Mutating a minibinder against Entamoeba SPT4

The target is the putative transcription initiation protein SPT4 from Entamoeba.

Target sequence: MSIDDPLVNDDLIEQRRYRESMDPVIPSNFNTLRCCKICGLIKSQEQFQRDGCDNCKRYFDNWEDYVSSNFTGMLSLLRPDRSFIGKVLGMKDTYVCGLYAASCEDSVSPEIESTATVNDIQVFCLRK

Starting binder sequence: DEISIFELLFKIQKKAYKELKPDESDGTRPVKVERIKVNGKNYKIEVYKDKETVTALLIEEPSQ

Predicted complex (target, then binder):
């Protein structure tokens, strides 16, 4: 396939775009922090209620089933799939730039586990 | 104040990312460790740098 600009390497263009366009998902309310039990993303409860999880909403419709207030630690990941912890957790290259929980004490339903398995998703809260 | 700590964290991370060299691959130890107290909560910040990215770990340390 032809490149967009014959004078510039596609790798260099992609790196520049990542650096210039990295917009983190930032919690809007510090008092109501929640994490997604599936991917670990942290945002406010209001943000989860409004938008679901930015990473998991394509697979899971009901945010109440996978959101938890019972987490510790915060990891700020610019490239989740490229970080050491993201590689260990099997984070996908589609995961958003943002804050992620280090651990979560809650679990998910068997239905969520089944859906995650068939979609090759490593469920964050099950890997403590 | 809590919102500004998240933005500050991200600014530090983006600055370190701009300084990342492509062949640098030591991500096993933090390149920076800080402790901050905000609204009575103690936080530890560890910044890691590897060949592909910069990660900041923000840990709330229990006070009791």
């Amino acid at each position: 396939m032809s490149i967009d600009d014959p004078l510039v390497n596609d790798d260099l263009i992609e790196q520049r775009r990542y650096r210039e366009s990295m917009d983190p998902v930032i919690p809007s309310n510090f008092n109501t922090l929640r994490c997604c039990k599936i991917c670990g993303l942290i945002k406010s409860q209001e943000q989860f209620q409004r938008d679901g999880c930015d990473n998991c909403k394509r697979y899971f419709d009901n945010w109440e089933d996978y959101v938890s207030s019972n987490f510790t630690g915060m990891l700020s990941l610019l490239r989740p799939d490229r970080s050491f912890i993201g590689k260990v957790l099997g984070m996908k290259d589609t995961y958003v730039c943002g804050l992620y929980a280090a651990s979560c004490e809650d679990s998910v339903s068997p239905e969520i586990e089944s859906t995650a398995t068939v979609n090759d998703i490593q469920v964050f809260c099950l890997r403590k | 104040d809590e919102i500004s700590i998240f933005e500050l964290l991200f600014k530090i991370q983006k600055k370190a990312y701009k300084e990342l060299k492509p062949d640098e691959s030591d991500g096993t130890r933090p390149v920076k460790v800080e402790r901050i107290k905000v609204n009575g909560k103690n936080y530890k910040i560890e910044v890691y740098k590897d060949k592909e990215t910069v990660t900041a770990l923000l840990i709330e340390e229990p006070s009791q």

Every structure and every change in binding described here is a computed prediction, unconfirmed by measurement.

The first variant makes three mutations in the binder: E2V, Q13Y and L57I. In summary, the prediction is a setback. Originally, E2 rests on target F30, L57 lies against target L75, and Q13 hydrogen-bonds to both the side chain and backbone of target S76. The variant cannot be placed reliably on the target. Tyrosine probably cannot reproduce the glutamine's bonds, although the other mutations may contribute. The starting binder remains the working design.

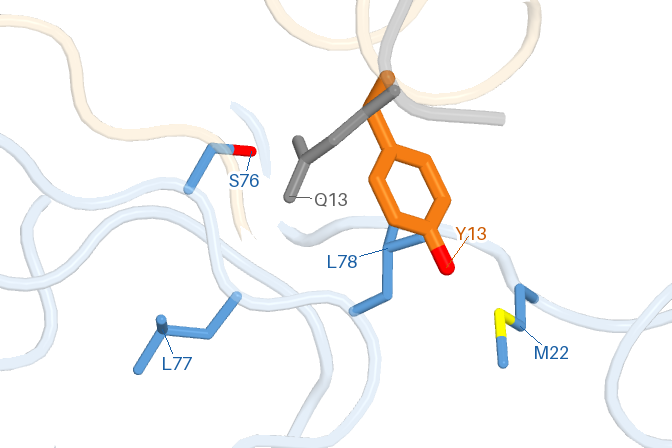
Q13Y overlaid on the earlier pose near target M22, S76, L77 and L78, with the old side chain gray, the new one orange and target residues blue. Only one of the repeated predictions is pictured each time, with dashes for its possible hydrogen bonds; the description keeps to bonds found in a majority of the models.

When F6I, E52Q and L58Y are modeled together, the complex is destabilized. On the binder's first helix, F6 sits among target P27, F30, L33, M74 and L99, a hydrophobic patch that the smaller isoleucine may fill poorly. The variant also removes the charge that pairs E52 with target K87 and enlarges the side chain against target M74. No dependable binding mode emerges, and the mutations are dropped.

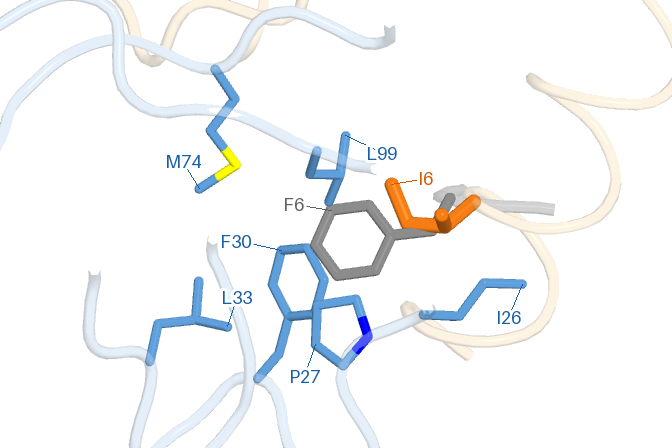
F6I among target I26, P27, F30, L33, M74 and L99.

Compared with the working design, A56L is predicted to be equivalent. This position on the binder's third strand keeps its backbone hydrogen bond to target S76, and leucine adds packing there. The binder shifts, reaching target F84 and I85 while its helix loses contacts with target M22, P24 and P27. The gains and losses seem to cancel, and A56 stays.

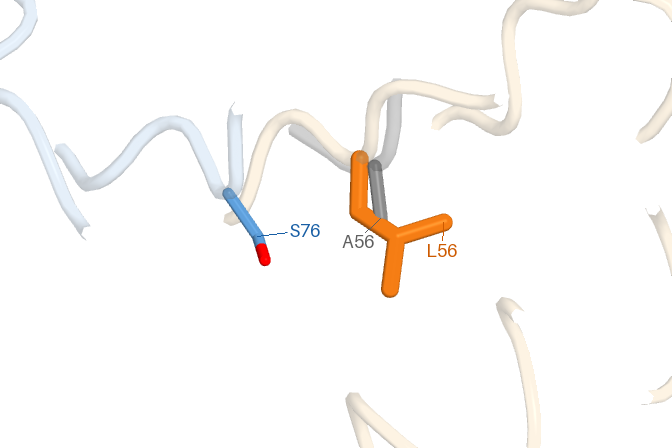
A56L beside target S76, with the old binder overlaid on the new pose.

For Y43M, the computed verdict is a neutral change. Y43, on the binder's second strand, only grazes target F30, and methionine makes no lasting contact. There is apparently little to lose here in this design, and the mutation is not kept.

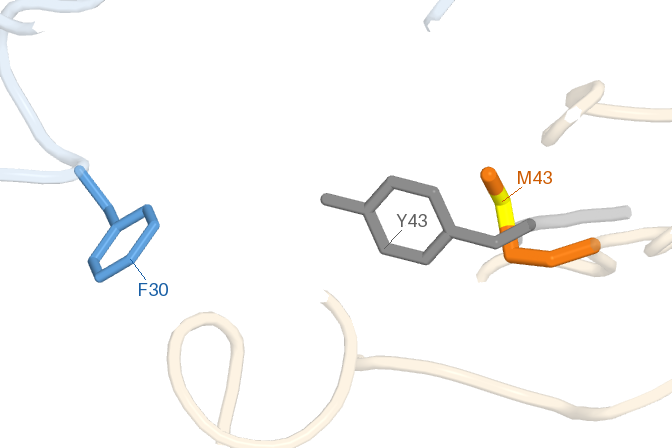
Y43M near target F30.

Modeling I3Q, L9H and E52W gives a less stable complex. Beforehand, binder I3 has no regular partner, L9 lies against target S76, and E52 meets target R82 and K87. The variant's placement is uncertain. A polar histidine at the helix interface or the loss of the loop's charge could be responsible, but the effects cannot be separated. All three are discarded.

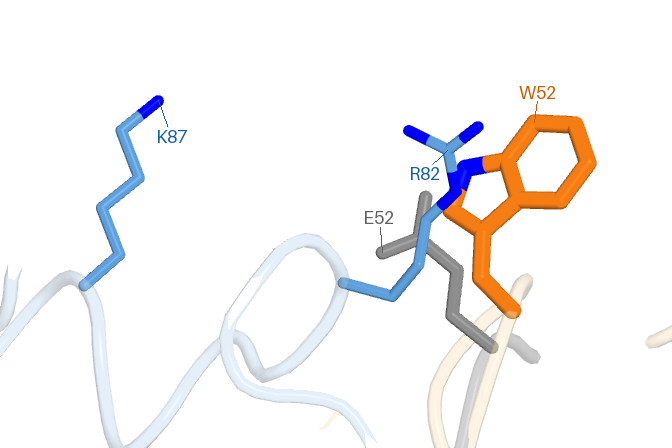
E52W near target R82 and K87.

Against the working design, E52D comes out about equal in the prediction. The shorter acid still touches target R82 but loses the salt bridge to target K87. Binder T53 gains target R79, while F6 and Y17 give up some packing. The salt bridge therefore looks dispensable, though E52 is retained.

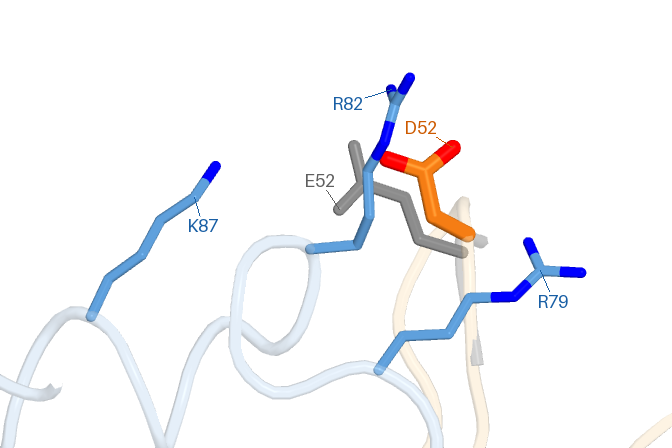
E52D with target R79, R82 and K87.

The combination Y17R, Y43R and L58A amounts to a predicted setback. Binder Y17 had covered target M22 and L78, and L58 had covered target M74. Trading these side chains for a charge and a methyl group plausibly weakens hydrophobic packing, but there is no trustworthy structure to check. The working design stands.

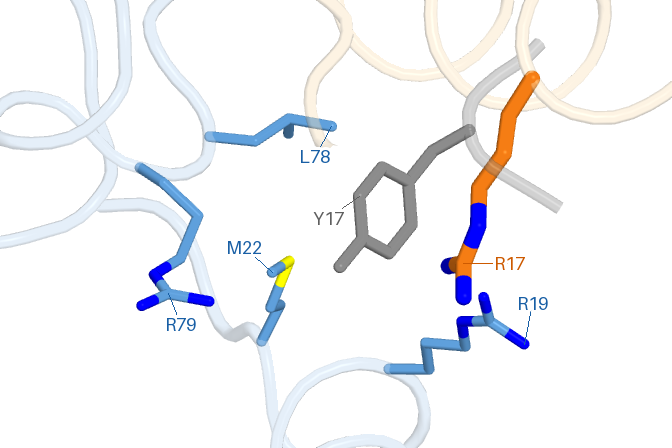
Y17R overlaid on the earlier pose, with target R19, M22, L78 and R79.

When L57Y is modeled, the stability of the complex is essentially unaffected. Tyrosine lies against target L75 as leucine did, suggesting that this strand position has room for a ring. Binder K14 also gains packing and a hydrogen bond to the backbone of target M22, with no evident benefit. L57 stays.

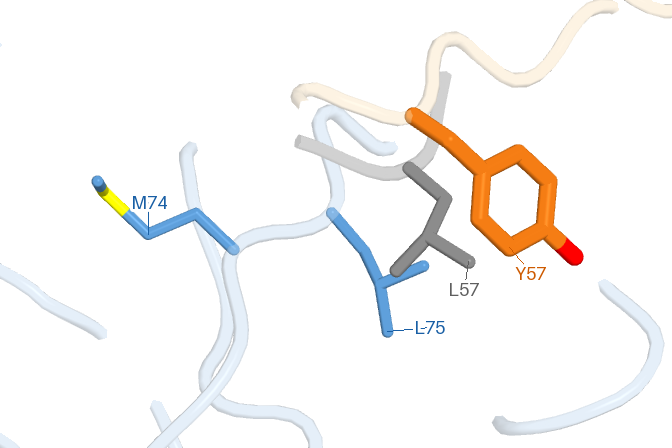
L57Y beside target M74 and L75.

Relative to the working design, the variant with Y17M, D50Y and T55Y is predicted to be worse. Binder T55 had rested on target L77, and D50 had skimmed target R82, S83 and F84. Tyrosines might crowd this end of the sheet, and the helix also loses its ring at position 17. With no clear binding arrangement, the cause stays open and the variant is set aside.

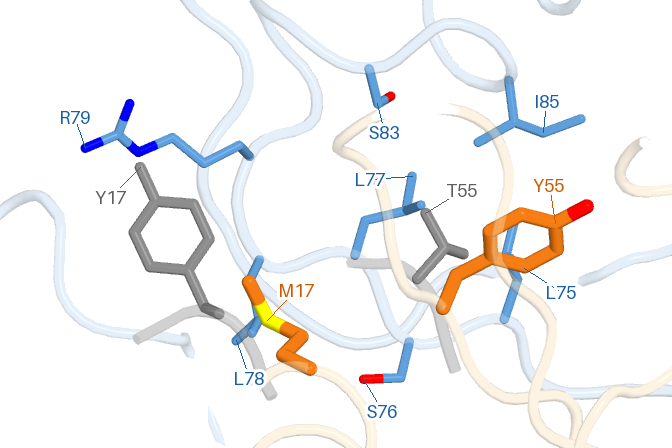
T55Y and Y17M with target L75 through R79, S83 and I85.

The computed result for L58E is a setback. Binder L58 pairs its backbone with target M74 and lays its side chain against that methionine. Glutamate could in principle keep the backbone bond, yet the variant finds no convincing placement. This single mutation suggests that the nonpolar side chain matters too, and L58 is kept.

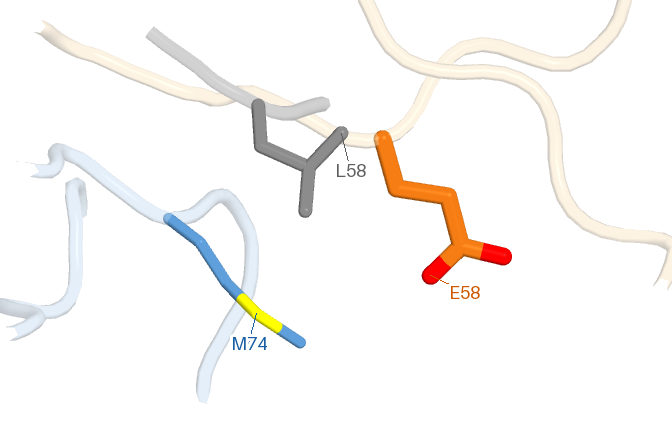
L58E overlaid on the earlier pose beside target M74.

With E2D modeled, the complex is about as stable as before. Both acids touch target F30 from the start of the binder's helix, so the shorter side chain appears tolerable in this setting. The working design keeps E2.

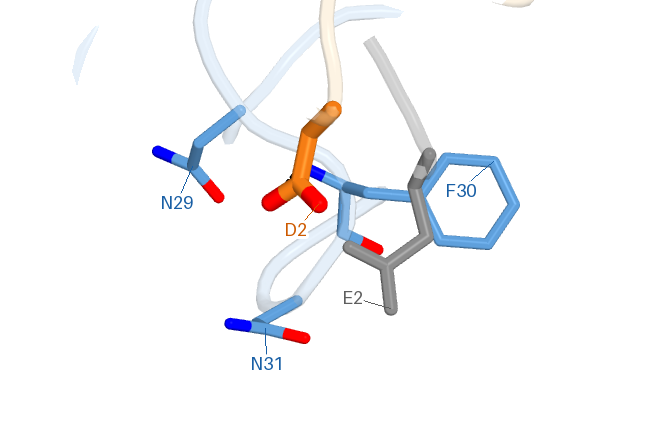
E2D near target N29, F30 and N31.

Set against the working design, Y17Q, E52W and L58Y together are predicted to do worse. They replace side chains that met target M22 and L78, R82 and K87, and M74, respectively, and the new contacts cannot be assigned reliably. E52W and L58Y have each appeared in an earlier unfavorable variant, but never alone, so neither can take the blame. None is adopted.

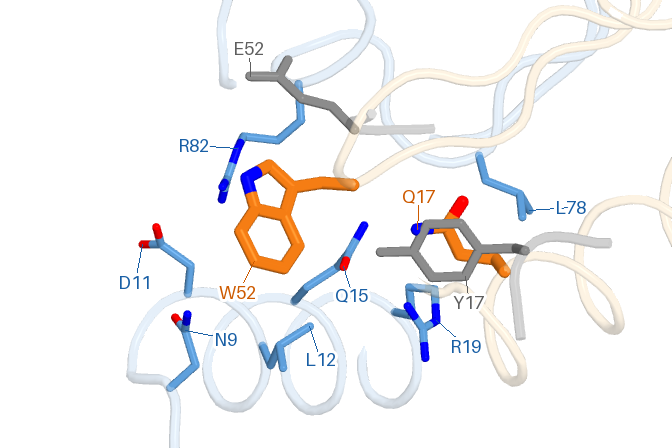
Y17Q and E52W with target residues including L12, Q15, R19, L78 and R82.

For F10D, the prediction is a setback. The binder's F10 ring sits against target P24 and C97, and with aspartate there the complex has no well-defined arrangement. A small charged group is costly to strip of water and probably a poor match for this nonpolar surface. F10 stays.

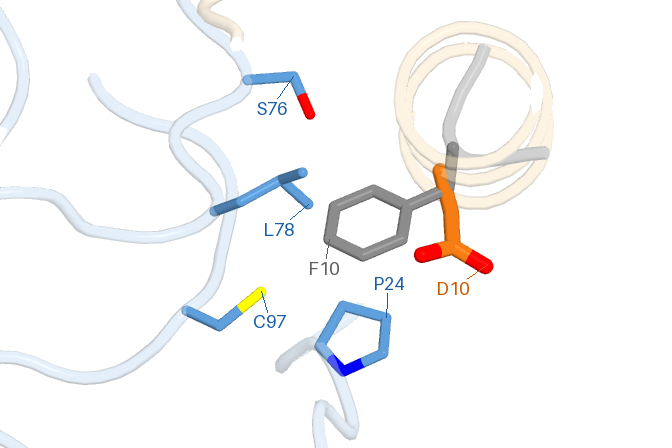
F10D overlaid on the earlier pose among target P24, S76, L78 and C97.

When I3A, L9V and S25P are modeled, the complex is greatly stabilized. Binder A3 now brushes target I26 and P27, V9 touches target S76 more lightly than leucine did, and loop position 25 still has no steady target contact. Elsewhere, Y17 gains a hydrogen bond to target R79. These modest differences do not explain so large a gain. Smaller side chains may let the helix settle, or proline may stiffen the loop, but no mutation is isolated. All three enter the working design.

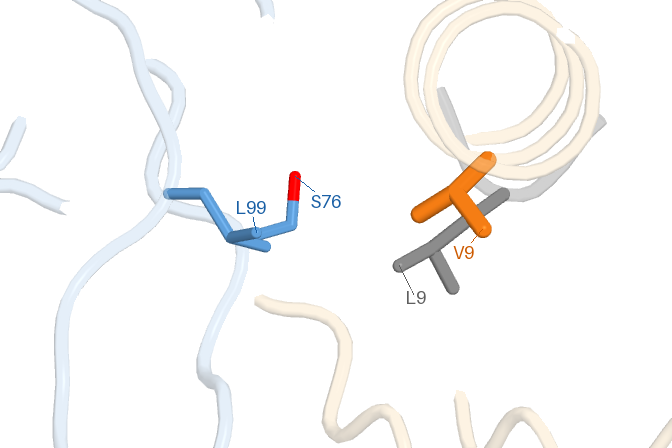
L9V near target S76 and L99.

Compared with this new working design, E2N, Y17F and T53W are predicted to be far worse. Phenylalanine lacks the hydroxyl that probably bonds Y17 to target R79, tryptophan adds bulk where T53 met target R82 and S83, and asparagine removes a charge beside target F30. Any of these could matter, and the variant's position is too uncertain to tell. It is dropped.

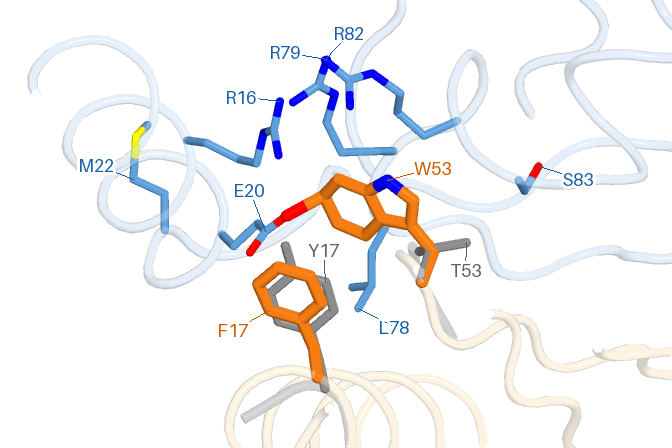
T53W and Y17F with target residues including M22, L78, R79, R82 and S83.

E60P is summed up as a computed setback. Neither residue makes sustained contact with the target, so the interface offers no explanation. Proline lacks a backbone amide hydrogen and fits strands poorly, so it may disturb the binder's third strand, which pairs with the target nearby. E60 is retained.

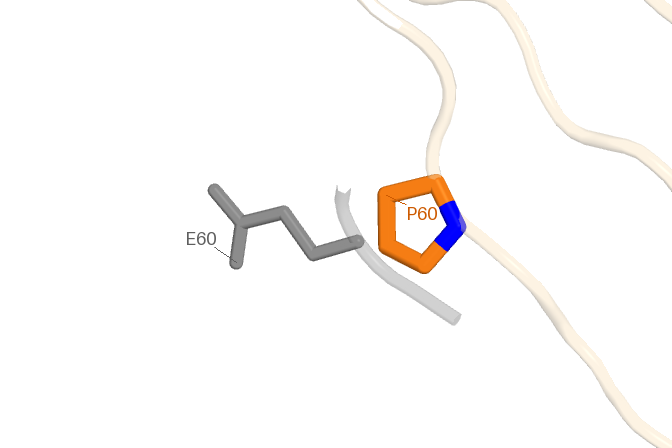
E60P, with no target residue close enough to draw.

Modeling Y43F yields a more stable complex. In the working design, Y43 by now sits against target F30, and phenylalanine preserves that contact. Binder K41 joins it there, A3 reaches target N29, and D50 meets target S83, while Y17 loses its packing with target M22 and L78 and its hydrogen bond to target R79. Removing the hydroxyl may allow a closer fit around the target's ring. Methionine brought no gain earlier, but it is not aromatic and was tried when this contact was marginal. Y43F is carried forward.

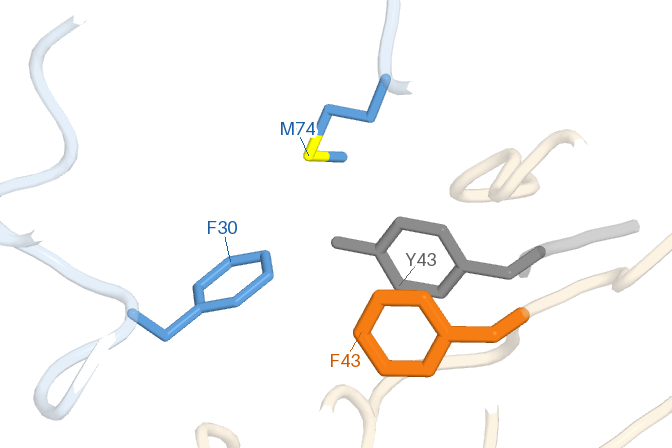
Y43F beside target F30 and M74.

Tried against the updated working design, E2D is predicted to be worse. Aspartate keeps target F30 and adds target N29, but binder A3 loses its own contact with N29. The same mutation was neutral before that alanine contact existed, which may explain the difference: a result on one background need not transfer to another. E2 stays.

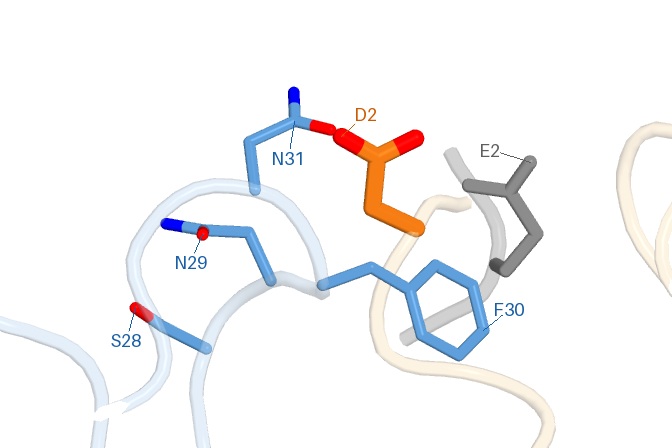
E2D with target S28, N29, F30 and N31.

For A3I, E7D and V9L, the predicted outcome is a setback. Binder I3 no longer reaches target N29, and D7 only skims target I26, where glutamate had packed. L9 regains fuller contact with target S76 and D50 gains a hydrogen bond to target S83, but E2 loses target F30 and F10 loses target C97. This fits a preference for small residues at positions 3 and 9, although E7D prevents a firm conclusion. The variant is not kept.

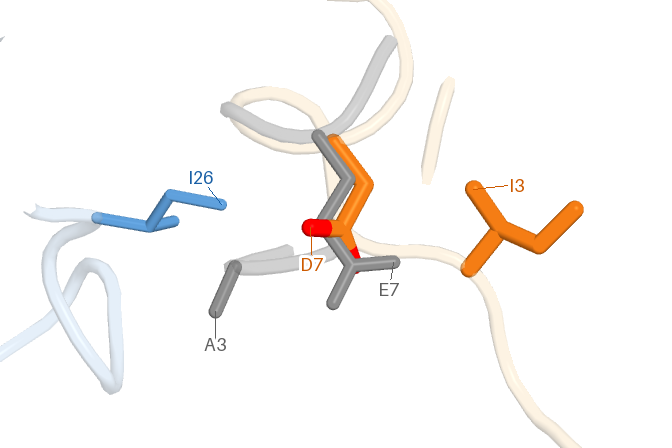
A3I and E7D near target I26, with the old binder overlaid on the new pose.

The best design overall carries I3A, L9V, S25P and Y43F. It is predicted to bind far better than the starting binder, and its interface is modeled with confidence.

Final binder sequence: DEASIFELVFKIQKKAYKELKPDEPDGTRPVKVERIKVNGKNFKIEVYKDKETVTALLIEEPSQ

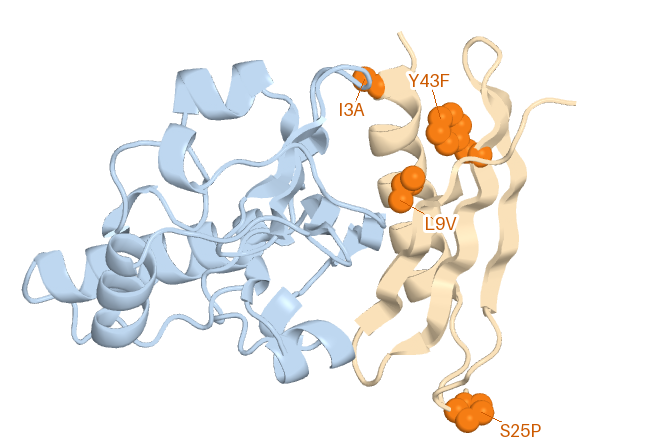
The final complex, with the target pale blue, the binder pale orange and side chains that differ from the start shown as orange spheres.

The predictions favor a binder that pairs a strand with target M74 through S76 and lays a helix over the neighboring hydrophobic surface. On the strand, binder A56 and L58 supply backbone hydrogen bonds, while T55, L57 and L58 cover target L77, L75 and M74. Position 58 appears to need a nonpolar side chain, and position 57 accepts leucine or tyrosine. On the helix, the favored design has aromatic F6 and F10 for the nonpolar patches and Q13 for hydrogen bonds to target S76, although only F10 was mutated alone.

Around target F30, the predictions prefer phenylalanine to tyrosine at binder position 43 and, in the final setting, glutamate to aspartate at position 2. At the other end, binder D50 and T53 meet target R82 through F84, while the salt bridge from E52 seems optional. Small residues at positions 3 and 9 and proline at 25 are favored as a set. The clearest things to avoid are acidic residues at positions 10 and 58 and proline at strand position 60. Bulky aromatics at 13, 53 and 55 also deserve caution, though that evidence comes only from combined mutations.